# Nanobody substitutions against a DUF6416 domain-containing protein

Target, DUF6416 domain-containing protein: MATTHMDDDDELWSNHDGGSGHDEPPPWQPGDRGRALTYWDTLDDTGRRVHGYLFADPGRRISGSEIVAELDLDPSGTKNAAKVMSGSLNRAGAAGAAAGRCYPYRWWKTPDGTVYAVKYEMAEIFSVALSL

Starting nanobody, numbered sequentially along the chain: QVKLEESGGGLVQAGGSLRLSCAASGSVSRINVVGWFRQAPGKEREFVADITVVTGRIYYADSVKGRFTIYRDNYKNTVYLQMNSLKPEDTAVYYCNAFVSSERAEYWGQGTQVTVSS

Modelled complex:
Amino acid sequence: MATTHMDDDDELWSNHDGGSGHDEPPPWQPGDRGRALTYWDTLDDTGRRVHGYLFADPGRRISGSEIVAELDLDPSGTKNAAKVMSGSLNRAGAAGAAAGRCYPYRWWKTPDGTVYAVKYEMAEIFSVALSL
Amino acid sequence: QVKLEESGGGLVQAGGSLRLSCAASGSVSRINVVGWFRQAPGKEREFVADITVVTGRIYYADSVKGRFTIYRDNYKNTVYLQMNSLKPEDTAVYYCNAFVSSERAEYWGQGTQVTVSS
């Protein structure tokens, strides 16, 4: 099936697999540009590359396998993509805590692996904050 | 550097309307986003609305959608917040905010009080 991009009001956003037991941090708001800088600055280089990949194509649920391959995060080709993604995003929790916000991305487990996405609004907050 | 000056606050009965103004001066051509936040006593400052200067894109907080309208007068470097159907819950100090991406900086006005009586 060829549907590839969710609008920000798509019902799939409420049905993600991450953060179900951790709903304490407030969600991002359009005015959070200062918080976006704090979040970004708390990430490491690999985390920034993964986030940048997601922000470049908002609304699309992107497989961990695609991200790992396109960003060459596992040059040996021998590792589990979900584990590589978890390691690549290992600073996101600290970055969220520093910014006082939840994760700017969501994920879903599918039979073919975990997929990740960001909303259009989220991509815009970071694009304005980072001058891109 | 950017300076922001708010005006238009005051006391109004529930159901009434007010229009806030935010006049920007200084390096205004560098402003990427301008908008409004508000802070009620004992609460955190919260987003109300903003407008992206280049694209004209507007966002509203859910609590004000359909009641508040943000718009910009490019000639005057002024952003307005038309507030209709005001509720006591809208009582707050309203702050104008501008974001300048090239500076990685936010600018804030000193705030204007809006008080909505029941």

All structures and effects on binding described here are computed, not measured.

## Trial 1: D50G+Y59R+S101Y

D50G+Y59R+S101Y is predicted to be strongly deleterious relative to the starting design, which remains the incumbent (the best design so far). In that design, binder Asp50 forms a salt bridge with target Arg33, Tyr59 rests against target Pro30, Glu121 and Glu124, and Ser101 hydrogen-bonds to the backbone of target Val128. The variant cannot be placed reliably, so its contacts are unknown. Removing the acidic partner of target Arg33 is one plausible cause.

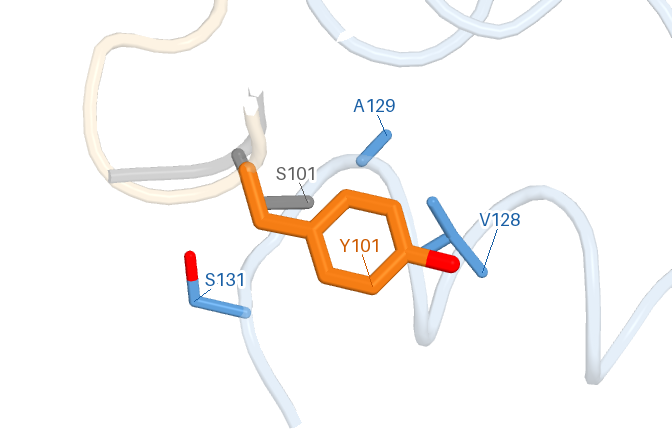
S101Y laid onto the incumbent's pose near target Val128, Ala129 and Ser131, with the old side chain gray, the new one orange and target residues blue. Dashes in these pictures mark polar contacts in a single prediction; only those that persist from model to model count as bonds in the text.

## Trial 2: F99D+S101G

F99D+S101G gives a large predicted loss and is dropped. The incumbent's Phe99, in CDR3, lies against target Arg33, Leu37, Val128 and Ala129. No dependable binding mode emerges for the variant. Aspartate would bring a charge to this mostly nonpolar patch, which is probably costly, while glycine removes the hydroxyl of binder Ser101 and may loosen the loop.

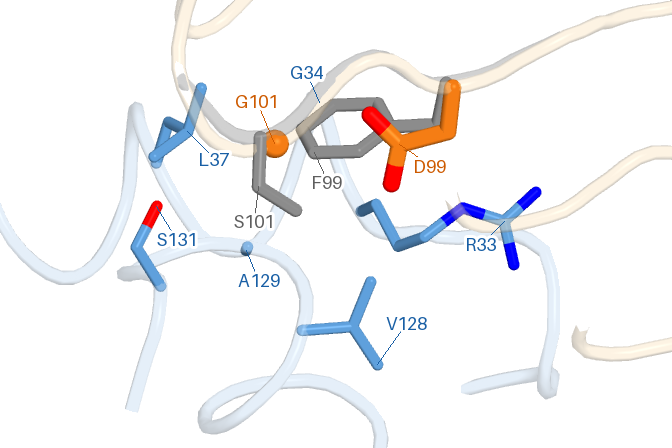
F99D+S101G laid onto the incumbent's pose, with target Arg33, Leu37, Val128, Ala129 and Ser131.

## Trial 3: D50Y+Y59S+F99I

With D50Y+Y59S+F99I, the modelled interface deteriorates sharply, and the starting design stays. The binder gives up the charge that pairs with target Arg33, along with the aromatic rings at positions 59 and 99. Tyrosine cannot form that salt bridge, and neither serine nor isoleucine offers a broad, flat face. The variant's placement is uncertain, and any of these changes could be responsible.

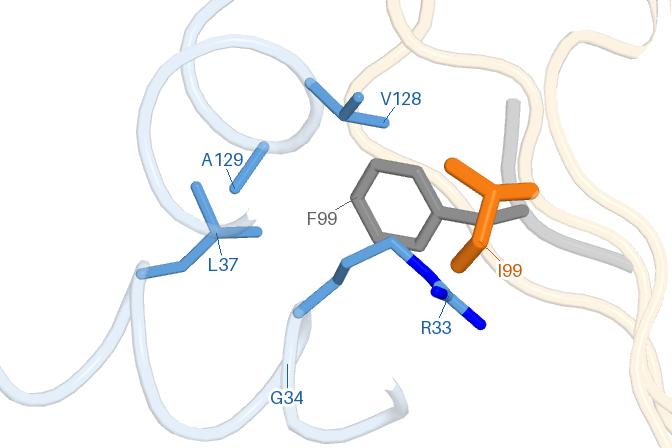
F99I laid onto the incumbent's pose among target Arg33, Gly34, Leu37, Val128 and Ala129.

## Trial 4: R30S+V33A

R30S+V33A, both in CDR1, is predicted to be beneficial and becomes the incumbent. Binder position 30 makes no lasting contact as either arginine or serine. Binder Val33 touches target Arg33 and Val128, whereas alanine reaches only Arg33. Elsewhere, framework Phe47 gains a backbone hydrogen bond to target Gln29. The smaller side chain may let the binder settle differently, although neither substitution is tested alone.

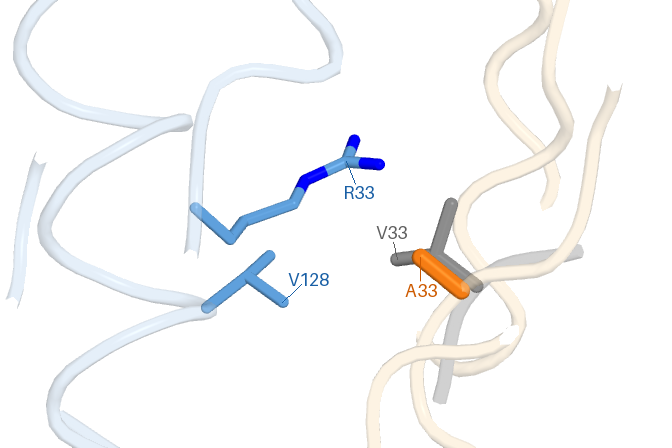
V33A beside target Arg33 and Val128.

## Trial 5: T52I+V53I

T52I+V53I, in CDR2, is expected to help, and both substitutions are carried forward. In the incumbent, Thr52 only grazes target Arg33, Glu124 and Val128. Isoleucine sits snugly against the latter two, suggesting that its larger nonpolar side chain fills space beside the valine and the glutamate's methylene groups. Binder position 53 has no stable contact before or after, though an indirect contribution remains possible.

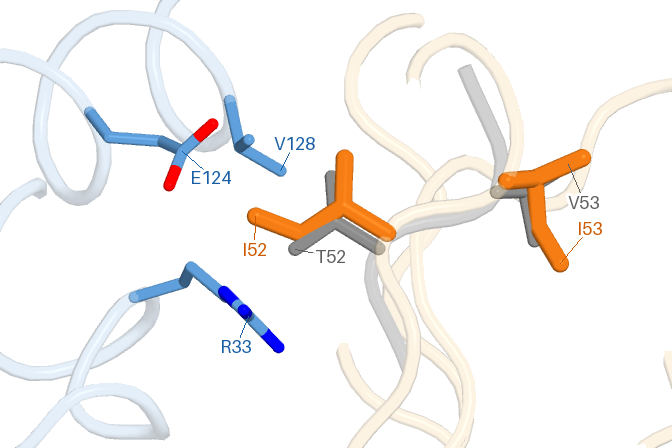
T52I+V53I with target Arg33, Glu124 and Val128.

## Trial 6: T55V+S101A+A105R

The modelled interface improves with T55V+S101A+A105R, and all three substitutions join the incumbent. Binder Ala101 loses the serine's hydrogen bond to the target Val128 backbone and merely brushes target Val128, Ala129 and Ser131. Binder Arg105 acquires a faint contact with target Leu37, and position 55 stays at the fringe of target Glu124. These contacts do not explain the gain, but they suggest that the serine's hydrogen bond is dispensable.

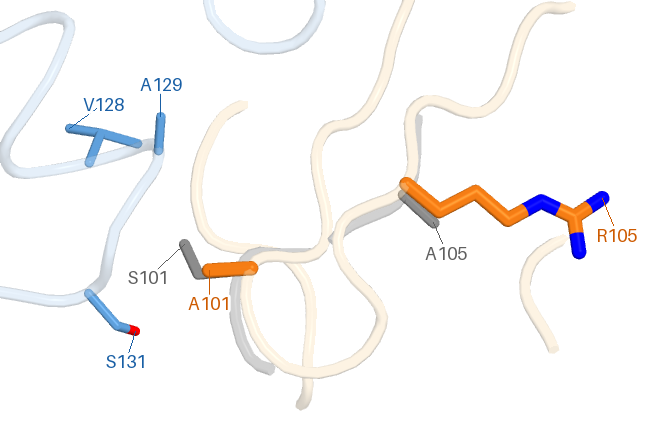
S101A+A105R with target Val128, Ala129 and Ser131.

## Trial 7: N32L+R57H

N32L+R57H is computed to be unfavorable and is not kept. Binder Arg57 lies along target Glu124 and forms a salt bridge with it. Histidine preserves the packing but offers a hydrogen bond instead, and trading a charge pair for a largely neutral interaction may explain the loss. Binder Leu32 remains peripheral, skimming target Val128 as the asparagine does, and now Ser131 too.

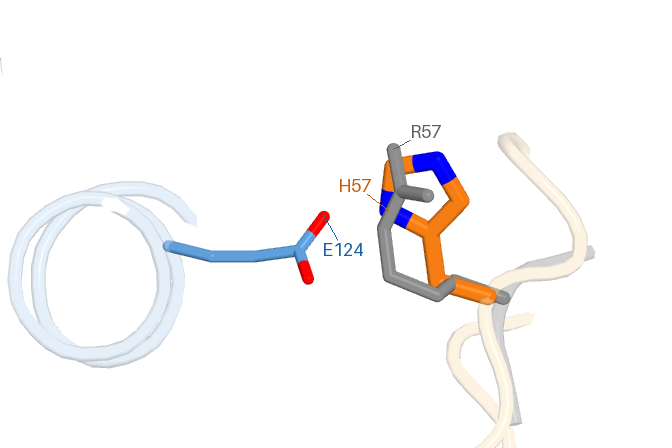
R57H next to target Glu124.

## Trial 8: D50L+Y59L

D50L+Y59L is expected to hurt badly, so the incumbent stands. The variant has no trustworthy pose. Leucine can reproduce neither the salt bridge from binder Asp50 to target Arg33 nor the hydrogen bond that the incumbent's Tyr59 makes to target Glu124. Nonpolar bulk alone seems a poor match for these charged partners. However, every substitution of Asp50 so far accompanies one of Tyr59, so its own importance is an inference.

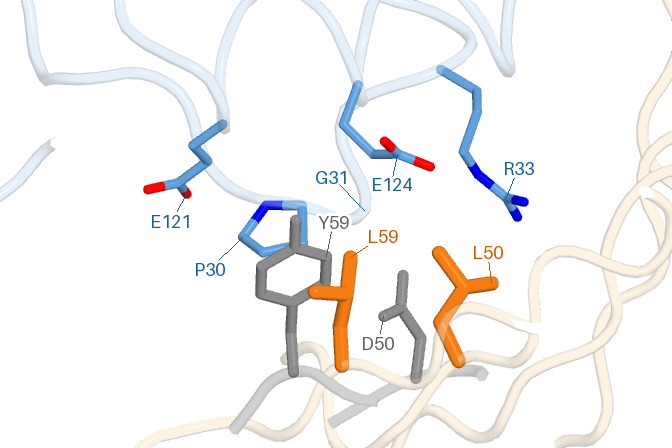
D50L+Y59L with target Pro30, Gly31, Arg33, Glu121 and Glu124.

## Trial 9: I52V+R104S

I52V+R104S brings a large predicted loss and is discarded. Valine is one carbon smaller than binder Ile52, and close packing with target Glu124 and Val128 fades to glancing contact. In CDR3, Arg104 leans on target Leu37 and forms a salt bridge with target Asp41, whereas serine hardly reaches Leu37 and loses the bridge. Both positions appear to need reach, though their shares of the loss cannot be separated.

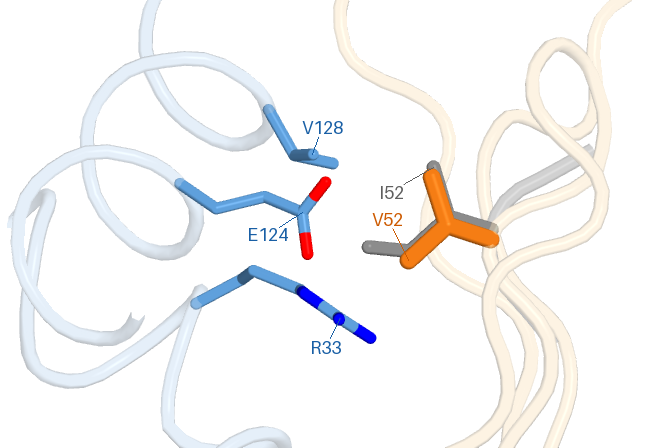
I52V near target Arg33, Glu124 and Val128.

## Trial 10: R57K+F99Y+A101Y

R57K+F99Y+A101Y is computed to be highly unfavorable, leaving the incumbent unchanged. Binder Lys57 retains the salt bridge to target Glu124 but not the arginine's packing. Binder Tyr99 gains a hydrogen bond to the target Ala129 backbone while losing contact with Val128. Binder Tyr101 spreads over target Ala129, Leu130 and Ser131 and hydrogen-bonds to the Leu130 backbone.

Meanwhile, binder Ile52 and Tyr59 lose their packing against target Glu124 and Glu121, respectively. One reading is that a bulkier CDR3 makes new local contacts at the expense of the fit of CDR2.

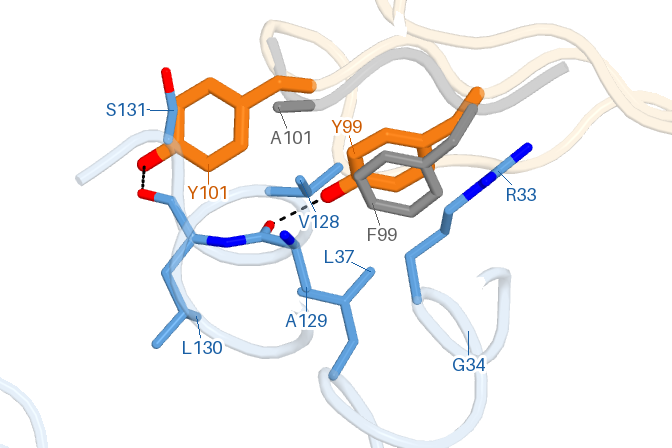
F99Y+A101Y with target Arg33, Leu37 and the stretch from Val128 to Ser131.

## Trial 11: A33V+I52L+V55L

Under A33V+I52L+V55L, the modelled interface deteriorates greatly, and none of the substitutions is retained. Binder Val33 meets target Arg33 more fully than alanine does, and Leu55 stays marginal to target Glu124. Binder Leu52 keeps its contact with target Glu124 but loses Val128. Since leucine and isoleucine are the same size, branching may matter here, or the added bulk at binder position 33 may disturb the fit.

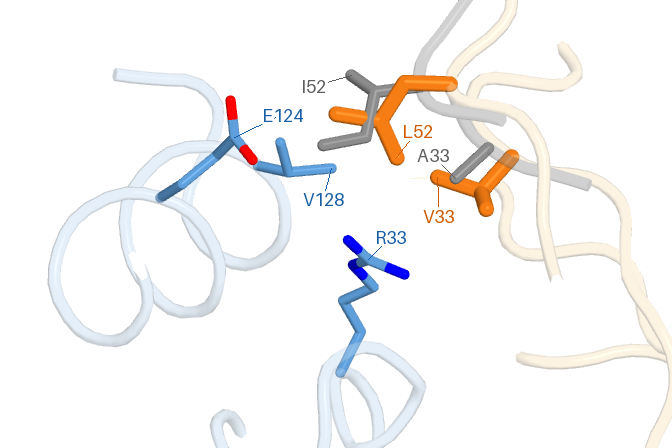
A33V+I52L beside target Arg33, Glu124 and Val128.

## Trial 12: A33L+Y59N

A33L+Y59N is predicted to be severely deleterious and is set aside. Binder Leu33 presses against target Arg33. Binder Asn59 only skims target Glu124 and Val128, giving up the tyrosine's packing and hydrogen bond. The nanobody shifts: its Phe99 now meets target Gly34, but Phe47 slips off target Gln29, and Ile52 and Arg57 no longer sit closely against target Glu124. Losing the ring, crowding binder position 33, or both could drive this movement.

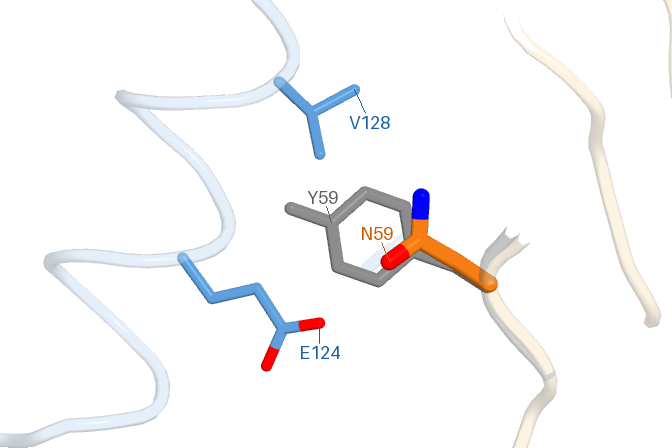
Y59N near target Glu124 and Val128, with the old binder laid onto the new pose.

## Trial 13: F99L+R105Q

For F99L+R105Q the predicted loss is large, and the incumbent holds. Binder Leu99 still contacts target Arg33, Val128 and Ala129 but no longer Leu37. Binder Phe47 and Tyr59 also lose packing with target Gln29 and Glu121, respectively. Binder Gln105 grazes target Leu37 much as arginine does. The contacts therefore point toward position 99, where a phenyl ring may span the patch better than leucine can, though that substitution is not isolated.

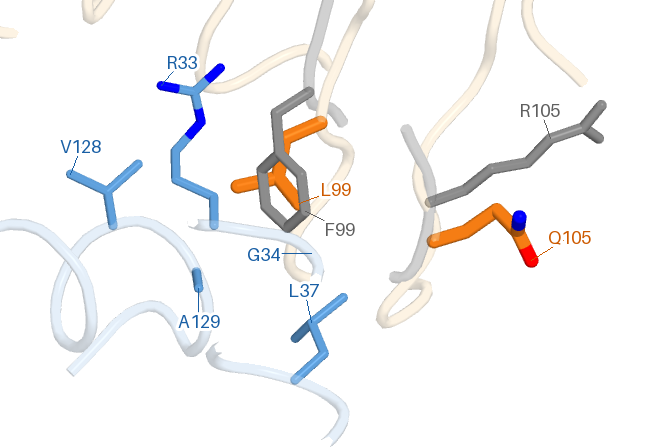
F99L+R105Q with target Arg33, Gly34, Leu37, Val128 and Ala129.

## Trial 14: R104L+E106D

R104L+E106D is expected to hurt substantially and is not adopted. The variant's position on the target is unresolved. Leucine might mimic the nonpolar contact of binder Arg104 with target Leu37, but it cannot pair with target Asp41. Aspartate also shortens binder Glu106, which rests on target Gly34. Together with trial 9, this is consistent with a need for positive charge at binder position 104.

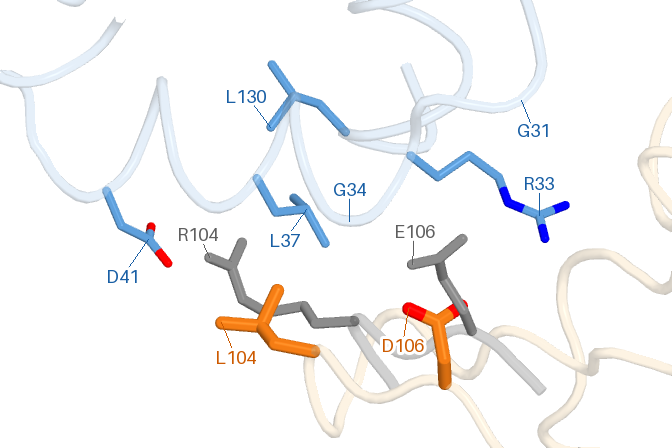
R104L+E106D with target Arg33, Gly34, Leu37 and Asp41.

## Trial 15: Y59W+R105K

Y59W+R105K is computed to be unfavorable, and the incumbent stays. Like tyrosine, binder Trp59 covers target Pro30, Glu121 and Glu124 and hydrogen-bonds to Glu124. Binder Lys105 loses the arginine's light touch on target Leu37. Such similar contacts do not readily explain the loss. It is milder than in trials with a nonaromatic residue at position 59, although those carry different accompanying substitutions.

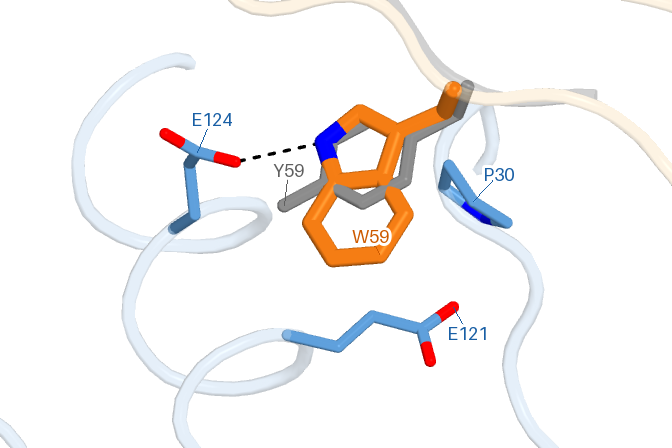
Y59W against target Pro30, Glu121 and Glu124.

## R30S+V33A+T52I+V53I+T55V+S101A+A105R

The best design overall combines the substitutions of trials 4, 5 and 6. It shows a large predicted gain over the start, and its interface is modelled with confidence.

Final sequence: QVKLEESGGGLVQAGGSLRLSCAASGSVSSINAVGWFRQAPGKEREFVADIIIVVGRIYYADSVKGRFTIYRDNYKNTVYLQMNSLKPEDTAVYYCNAFVASERREYWGQGTQVTVSS

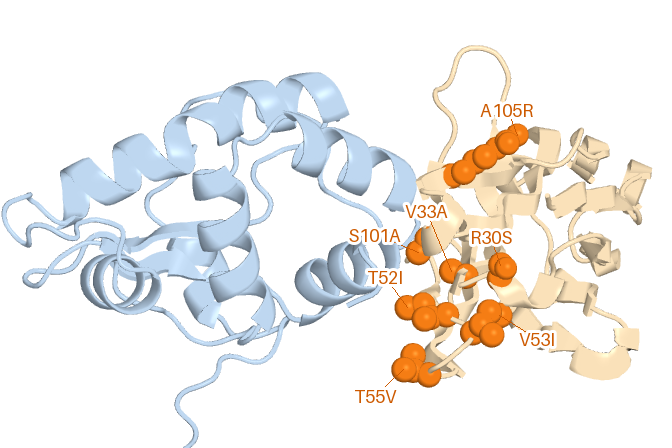
The whole final complex, with the target pale blue, the binder pale orange and side chains that differ from the start as orange spheres.

The predictions favor a binder that meets this target's charges with opposite ones: binder Asp50 for target Arg33, Arg57 for target Glu124, and Arg104 for target Asp41. They also favor closely fitted packing, with binder Phe99 across target Arg33, Leu37, Val128 and Ala129, Tyr59 over target Pro30, Glu121 and Glu124, and Ile52 against target Glu124 and Val128. Framework Phe37 and Phe47, never varied, cover the target's Gln29 to Gly31 loop, and binder Glu106 meets target Gly34.

Small side chains appear to suit binder positions 33 and 101. The predictions disfavor variants that enlarge them, remove a salt bridge, reshape Ile52 or replace either ring at positions 59 and 99, even when new local contacts appear. Because every trial combines substitutions, each of these preferences is inferred from a pattern across variants.